The target is a sucrose phosphatase-like domain-containing protein from Oceanospirillales, or possibly one domain of it.

Target sequence: MPATPDDDQIRYLFTDVDDTLTTDGRLLPETLAALYQLEAAGIQVVPVTGGCAGWCDQMIRLWPVAAVIGENGAFYFDRDEAGRVEYHGWDSEQTRSERQQQLLALATQALQQVPQMQLAKDQPYRLADVALDYNQDVSGISAEQRDQVLALFHQAGAQARASSIHINAWLGDYSKQAMSERLLKQKFGLNDAAIQQQVAYVGDSANDEPMFAYLQHTFGVANIRPWLPDMTHHPRHILSANGGLGFNELAQKLYPHQH

Its binding site spans helices, a strand and nearby loops, and the binder is a 123-residue nanobody.

Starting design: QVQLVETGGGLVQPGGSLRLSCTASGFTFEDFAMNWVRQAPGKGLEWLSGIGKGDGKPYYVDSVKGRFTISRDNAKNTLYLQMNSLQPDDTAVYFCARRSDYVFGGDLYFAYWGQGTQVTVSS

Predicted complex (target, then binder):
């Protein structure tokens, strides 16, 4: 791994969650300890996830993180000076709710076309998006059927992406990158030069590509390698360990450097 | 209909070489990244190598880097894996695989697979 650019000090670490902070679906004790070590070193950690608001609420309350970006950039949570959790979205609560109702109506149409799908079990904990399960608790859904449902959302003007188990769909022009930039500028007060000097990102797959394109200090955990052929924008560095163990590897480089 | 057909497997002595081929049909081959994945007896799937679309860059897992070379011939719709310095632990069924356009996160996921070709490295 090449040395950090001269005199750049990382003060902010934005990180994907699944298979980046987690290892085989779990947050390991040593990765949680690494988060506390980063906090103690004055490094502000921000998880950036497609996960539901309910998971993000747990993260902001229980983890030593400065903020949590959820549902692919629909919002972030932070804490005020009194420790109270605050929500920051793009739209009024009414607009957000109306958009989610529209997405749920589209999901109902999708379920009529592909009755083997179902809403993801975490849907009640989502604030902005909709998730359809096509391969987690159900089976027998073909790639063609999945793509039919993706097209239904796209034709209605929604954004939609599939993971190996879910289709996530949302309304609005937001993204993980857009909310990360907003948070960096508005909450942390950084200008563009400071962002490039002080912010690192670590991820594990093609869904991290916009962050890799946006930032200079970019890292992939080792399980990113199978995704690289499908990506246009790559992390500058690839860590030697998978998931949370790769995260720990990065944290050790940042934490000792701070002290 | 997407079809992938692997050939070139067989029995080889330790230290030997094999060249695998995967002939693709049912899609515009050059528009997609292509991959080699193997499954050793009693083990899970292991991604070995991939090559980006078009004249794309090759990528390898560390354990085969320097020994295996992935390439593609877009005019023939064919993916290749040149395997050198083969060892007994390279014994596996080797699959050609392609991802869906829409899968971008989560577990490693290939939507389309060939039938596989057996490679056995034994004295």
């Amino acid at each position: 791994m090449p040395a950090t650019p001269d005199d750049d000090q990382i003060r902010y670490l934005f990180t994907d969650v699944d298979d980046t902070l987690t290892t085989d679906g779990r947050l390991l004790p040593e990765t949680l300890a690494a988060l506390y070590q980063l906090e103690a070193a004055g490094i502000q950690v921000v998880p950036v996830t497609g996960g539901c608001a309910g998971w993000c609420d747990q993260m902001i309350r229980l983890w030593p993180v400065a903020a949590v970006i959820g549902e692919n950039g629909a919002f972030y949570f932070d804490r005020d000076e009194a420790g109270r959790v605050e929500y920051h979205g793009w739209d009024s609560e009414q607009t957000r709710s109306e958009r989610q109702q529209q997405l749920l109506a589209l999901a109902t149409q999708a379920l009529q076309q592909v009755p083997q799908m179902q809403l993801a079990k975490d849907q009640p904990y989502r604030l902005a998006d909709v998730a359809l399960d096509y391969n987690q608790d159900v089976s027998g859904i073909s790639a063609e059927q999945r793509d039919q449902v993706l097209a239904l959302f796209h034709q209605a003007g929604a954004q939609a992406r599939a993971s190996s188990i879910h289709i996530n769909a949302w309304l609005g022009d937001y993204s993980k990158q857009a909310m990360s930039e907003r948070l960096l500028k508005q909450k942390f007060g950084l200008n563009d030069a400071a962002i490039q000097q002080q912010v690192a990102y670590v991820g594990d797959s093609a869904n991290d590509e916009p962050m890799f394109a946006y930032l200079q200090h970019t890292f992939g955990v080792a399980n990113i390698r199978p995704w690289l052929p499908d990506m246009t924008h790559h992390p500058r560095h690839i860590l030697s360990a998978n998931g949370g163990l790769g995260f720990n590897e990065l944290a050790q480089k940042l934490y000792p450097h701070q002290h | 209909q997407v079809q992938l057909v692997e050939t070139g497997g067989g029995l080889v002595q330790p230290g030997g070489s094999l060249r695998l081929s995967c002939t693709a049909s049912g899609f515009t081959f050059e528009d997609f990244a292509m991959n080699w994945v193997r499954q050793a007896p009693g083990k899970g799937l292991e991604w070995l190598s991939g090559i980006g679309k078009g004249d794309g860059k090759p990528y390898y897992v560390d354990s085969v880097k320097g020994r295996f070379t992935i390439s593609r011939d877009n005019a023939k719709n064919t993916l290749y894996l040149q395997m050198n310095s083969l060892q007994p632990d390279d014994t596996a069924v080797y699959f050609c695989a392609r991802r869906s356009d829409y899968v971008f996160g989560g577990d490693l996921y290939f939507a389309y697979w060939g039938q596989g070709t057996q490679v056995t490295v034994s004295s």

Numbering is sequential along each chain, with no antibody scheme applied. One part of the target's site includes helical residues A143, R146, D147 and H154, the strand around A162 and the loop at S164, and is met by the binder's CDR3. Another, the helical stretch from R225 to D230, meets framework residues and all three CDRs. All structures and binding outcomes described here are computed, and none has been measured. Each design is compared with its parent, the best design up to that point.

F104M with D107S scores about level with the parent. Like phenylalanine, the methionine rests against target N207 and makes the same backbone hydrogen bonds, though it trades contact with target R161 for A206. Serine at binder position 107 removes a negative charge near target D19 but gives up a backbone hydrogen bond to target S164. Position 104 may tolerate the change because much of its bonding runs through the main chain. The parent stays.

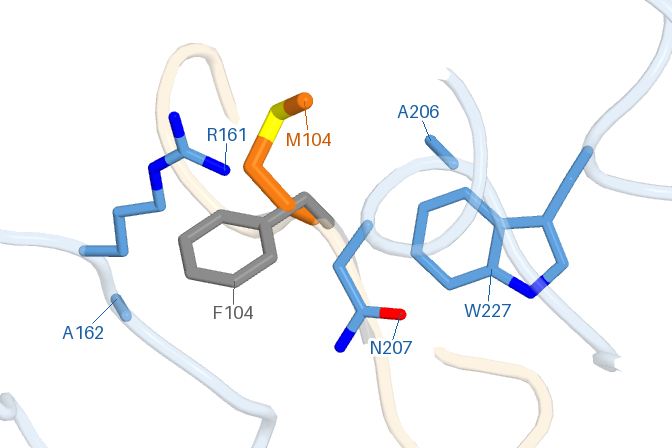
F104M is shown with target R161, A162, A206, N207 and W227, with the old side chain gray, the new one orange and target residues blue. In every panel, a dashed line is a polar contact in that particular model; the discussion ignores those that don't recur across predictions.

A111S is expected to help. This CDR3 alanine only grazes target A143, whereas the serine hydrogen-bonds to target R146. Binder V103 also gains contact with target A162 and S163. A hydroxyl adds little bulk while offering the arginine a polar partner, which plausibly explains the gain. This design becomes the parent.

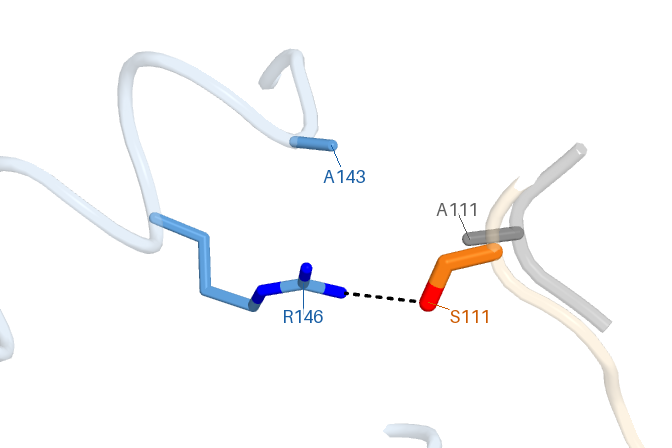
A111S is shown beside target A143 and R146.

D107S on its own leaves predicted binding essentially unchanged. The aspartate lies near the like-charged target D19, while the serine only brushes target D19, S164 and W227. Any repulsion relieved here appears too weak to matter, and the substitution is set aside.

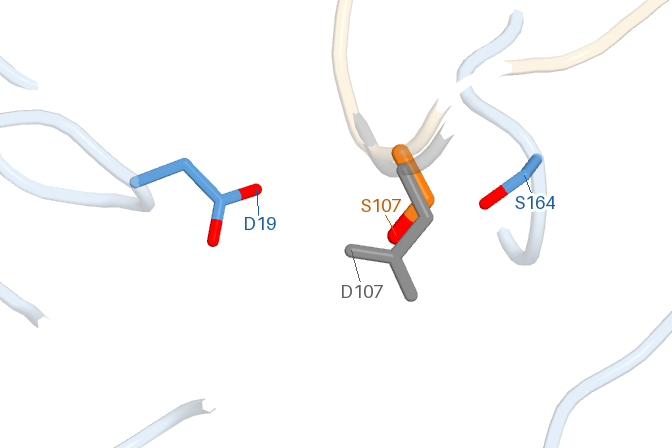
D107S is shown with target D19 and S164.

With Y109N, the nanobody is more likely to bind, by the model. Both side chains lie against target S164. Elsewhere in CDR3, V103 loses contact with target S163, and F104 loses backbone hydrogen bonds to target S205 and N207. These contacts do not explain the improvement. Y109N is carried forward alongside A111S.

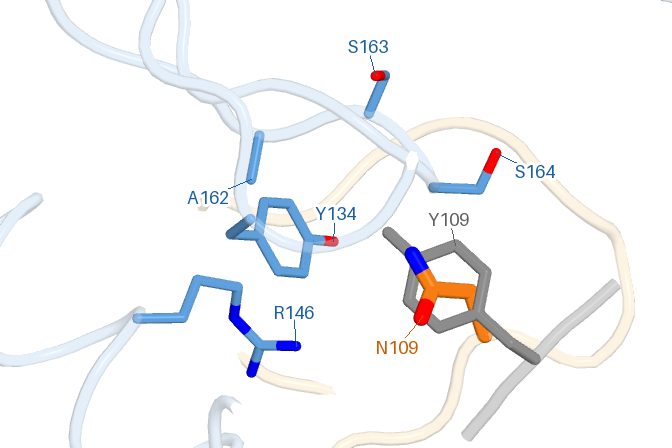
Y109N is shown among target Y134, R146, A162, S163 and S164.

The design combining Y102N and D107S scores above the parent. Asparagine preserves the tyrosine's contact with target H154 and its main-chain hydrogen bond to target A162. Serine settles against target P226, which the aspartate only skims in this parent. Binder S100 also gains a hydrogen bond to target R146, and binder Y112 meets target A143, suggesting that CDR3 seats itself better. The earlier neutral result for D107S points toward Y102N, but the parent has since changed, so the credit is uncertain. Both substitutions are kept.

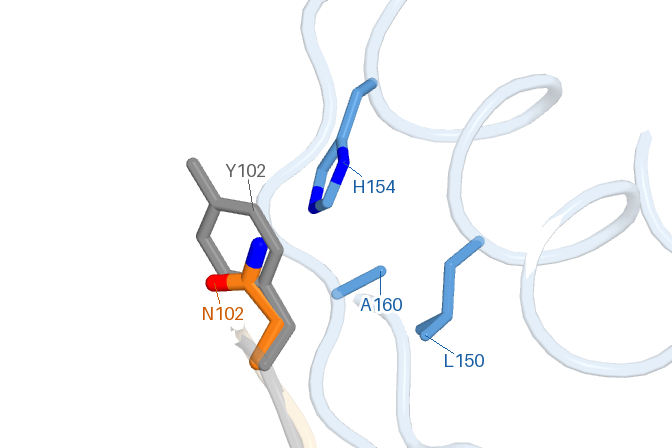
Y102N is shown with target L150, H154 and A160.

N102D is expected to hurt. Aspartate retains the contacts with target H154 and A162 and adds one with L150, but binder S100, N109 and Y112 lose their respective contacts with target R146, S164 and A143. Asparagine and aspartate are nearly the same shape, so charge is the likely cause, perhaps through repulsion from target D147. The parent keeps N102.

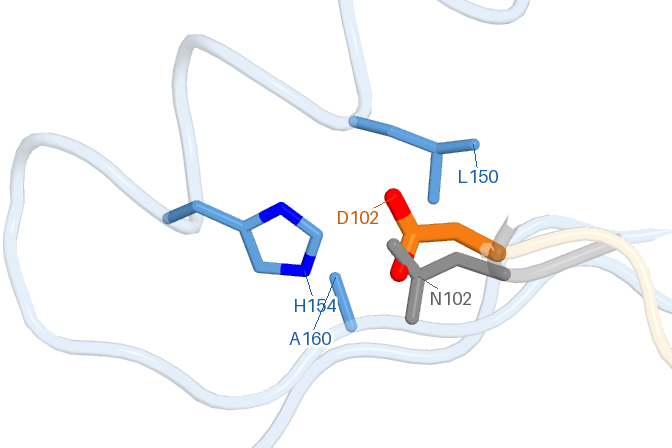
N102D is shown beside target L150, H154 and A160.

Together, R99Y and N102W score far below the parent and are dropped. In CDR3, R99 forms a salt bridge with target D230 and a hydrogen bond to the backbone of target P226. Tyrosine still lies against target W227 and D230 but makes neither polar interaction. The tryptophan adds a hydrogen bond to target H154, while binder S100 loses its bond to target R146. Losing the arginine is a plausible cost, although extra bulk at 102 may contribute.

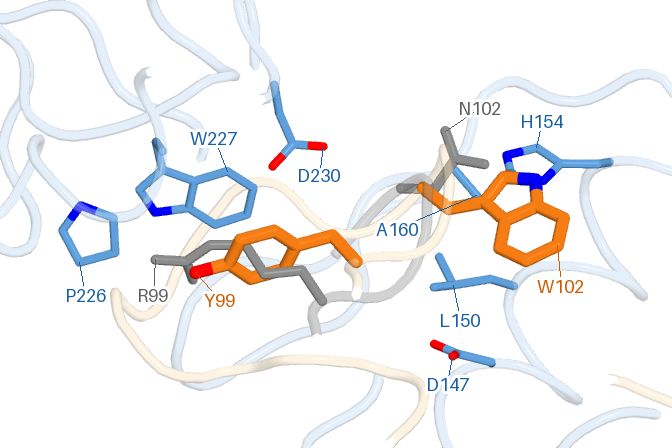
R99Y and N102W are shown with target D147, L150, H154, P226, W227 and D230.

Pairing N102D with V103F makes binding much less likely, by the model. Binder V103 touches target R146 and A162, and phenylalanine extends that reach to S163, S164 and W227. The aspartate shifts from target H154 to L150. Since the pair fares worse than N102D alone, the ring probably adds a penalty, perhaps by crowding the loop. More contact need not mean a better fit, and neither substitution is kept.

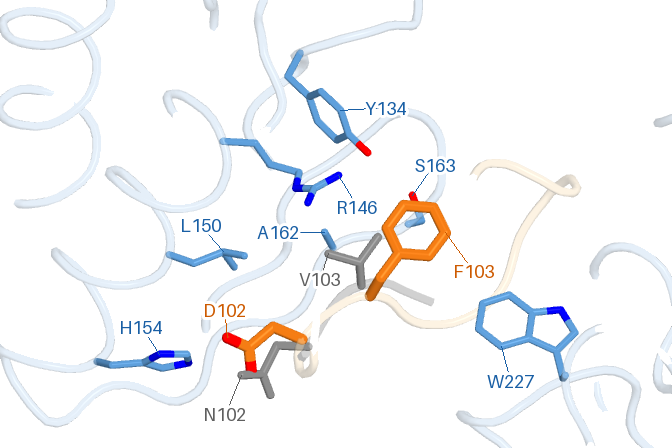
V103F and N102D are shown among target Y134, R146, L150, H154, A162, S163 and W227.

Y59W, in CDR2, is expected neither to help nor to hurt. Either aromatic ring covers target L228, P229 and H234, and framework residue W47 of the binder picks up contact with target P229. The larger ring seems to offer no advantage, so Y59 stays.

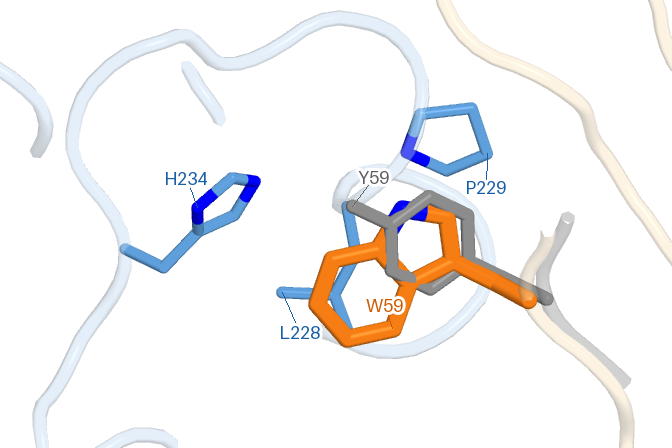
Y59W is shown against target L228, P229 and H234.

N102D with S111A scores below the parent, which is retained. Position 102 keeps its contacts, but alanine cannot make the serine's hydrogen bond to target R146, and binder S100 loses its bond to that arginine too. This fits a useful role for S111, although N102D is unfavorable by itself and the alanine's share is unclear.

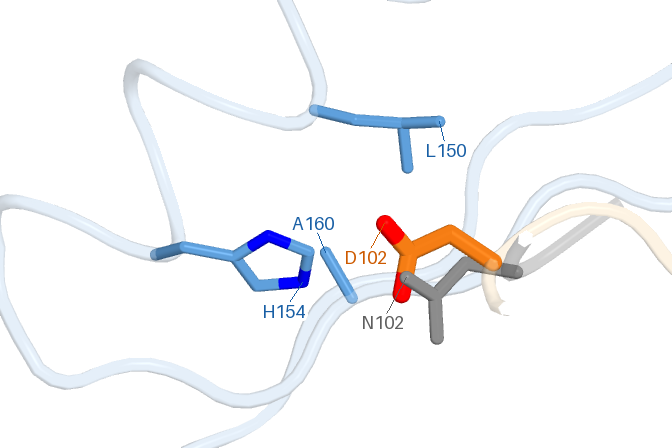
N102D is shown with target L150, H154 and A160.

By the model, S111R leaves the nanobody less likely to bind. The hydrogen bond to target R146 disappears, and the new side chain makes only glancing contact with target A143. A long cation is probably a poor neighbor for another arginine. Of the residues tried here, only serine bonds to target R146, and it stays.

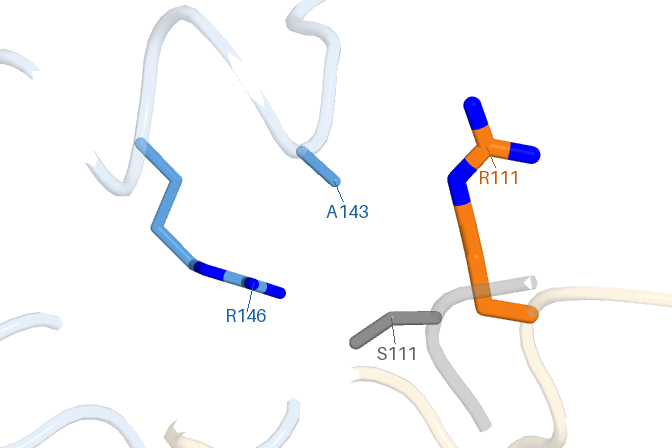
S111R is shown beside target A143 and R146.

S100Y combined with Y112S is expected to hurt badly. Tyrosine at 100 lies against target D147 in place of the serine's hydrogen bond to target R146. Serine at 112 loses the ring's contact with target A143 and finds no lasting replacement. Either loss in CDR3 could matter, and the pair is discarded.

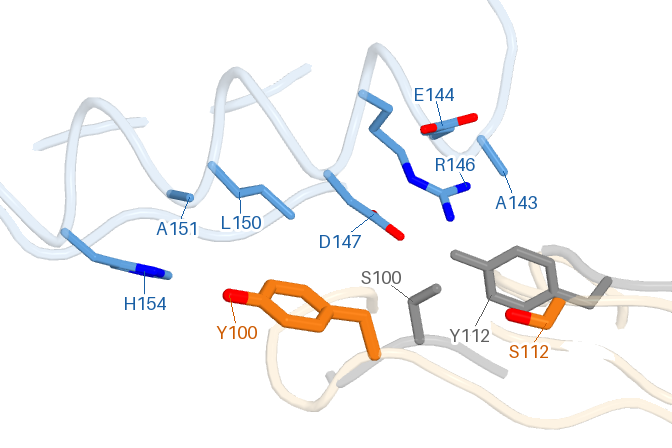
S100Y and Y112S are shown with target A143, E144, R146, D147 and L150.

The design carrying R99K and Y112I falls far below the parent. Lysine keeps the positive charge and still touches target W227 and D230, yet it forms neither the salt bridge nor the bond to the backbone of target P226. Isoleucine loses contact with target A143. As with R99Y, the result suggests that arginine's reach and branched hydrogen-bonding head matter, but a second substitution again prevents a clean assignment. The parent is unchanged.

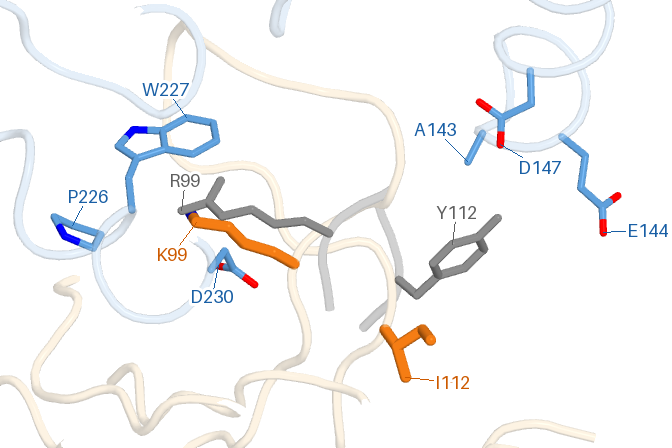
R99K and Y112I are shown with target A143, E144, D147, P226, W227 and D230.

S100Y alone also scores far below the parent. It again exchanges the hydrogen bond to target R146 for contact with target D147, and binder Y112 comes away from target A143. New hydrogen bonds from binder N109 to target Y134 and R146 do not compensate. This substitution is thus enough for a large predicted loss, probably because the position suits a small polar residue. S100 stays.

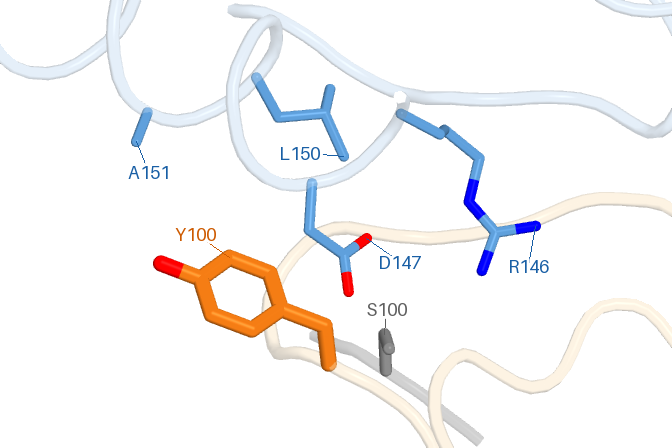
S100Y is shown among target R146, D147, L150 and A151.

A33K, in CDR1, is expected to hurt severely and is not kept. Alanine fits against target P229 and D230. Lysine might seem a natural partner for that aspartate, but the model cannot place this nanobody reliably, so there are no new contacts to interpret. A lack of room is one possible reason.

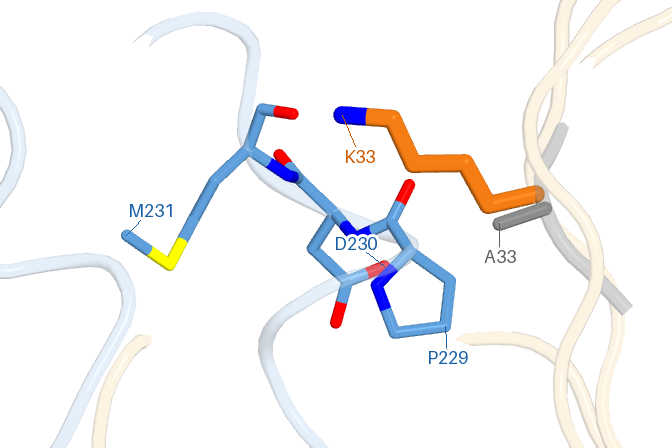
A33K is shown with target P229, D230 and M231.

The best design overall carries Y102N, D107S, Y109N and A111S, all in CDR3. It scores far above the starting design, and its interface is predicted with confidence.

Final design: QVQLVETGGGLVQPGGSLRLSCTASGFTFEDFAMNWVRQAPGKGLEWLSGIGKGDGKPYYVDSVKGRFTISRDNAKNTLYLQMNSLQPDDTAVYFCARRSDNVFGGSLNFSYWGQGTQVTVSS

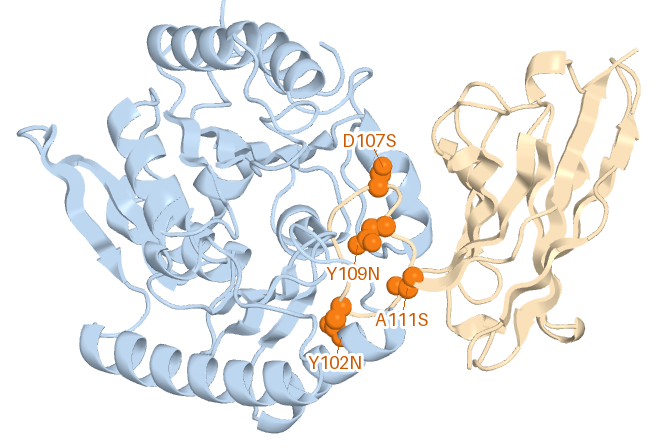
The final complex is shown with the target pale blue, the binder pale orange and side chains that differ from the start as orange spheres.

Against this target, the predictions favor small hydroxyl side chains at binder positions 100 and 111 to engage target R146, and arginine at 99 to reach target D230 and the backbone of P226. They favor neutral asparagines at binder positions 102 and 109, a compact valine at 103, and main-chain bonding from 102 and 104 to target A162. The binder's aromatic W47 and Y59, with the small A33, cover the target's R225 to D230 stretch, while binder Y112 rests on target A143. There is latitude in the binder for tryptophan at 59, aspartate or serine at 107, and apparently methionine at 104.

The predictions argue against a bulky ring at binder position 100, a negative charge at 102, and long positive side chains at 33 or 111. On the weaker evidence of paired substitutions, they also discourage enlarging V103 or replacing R99, and possibly Y112.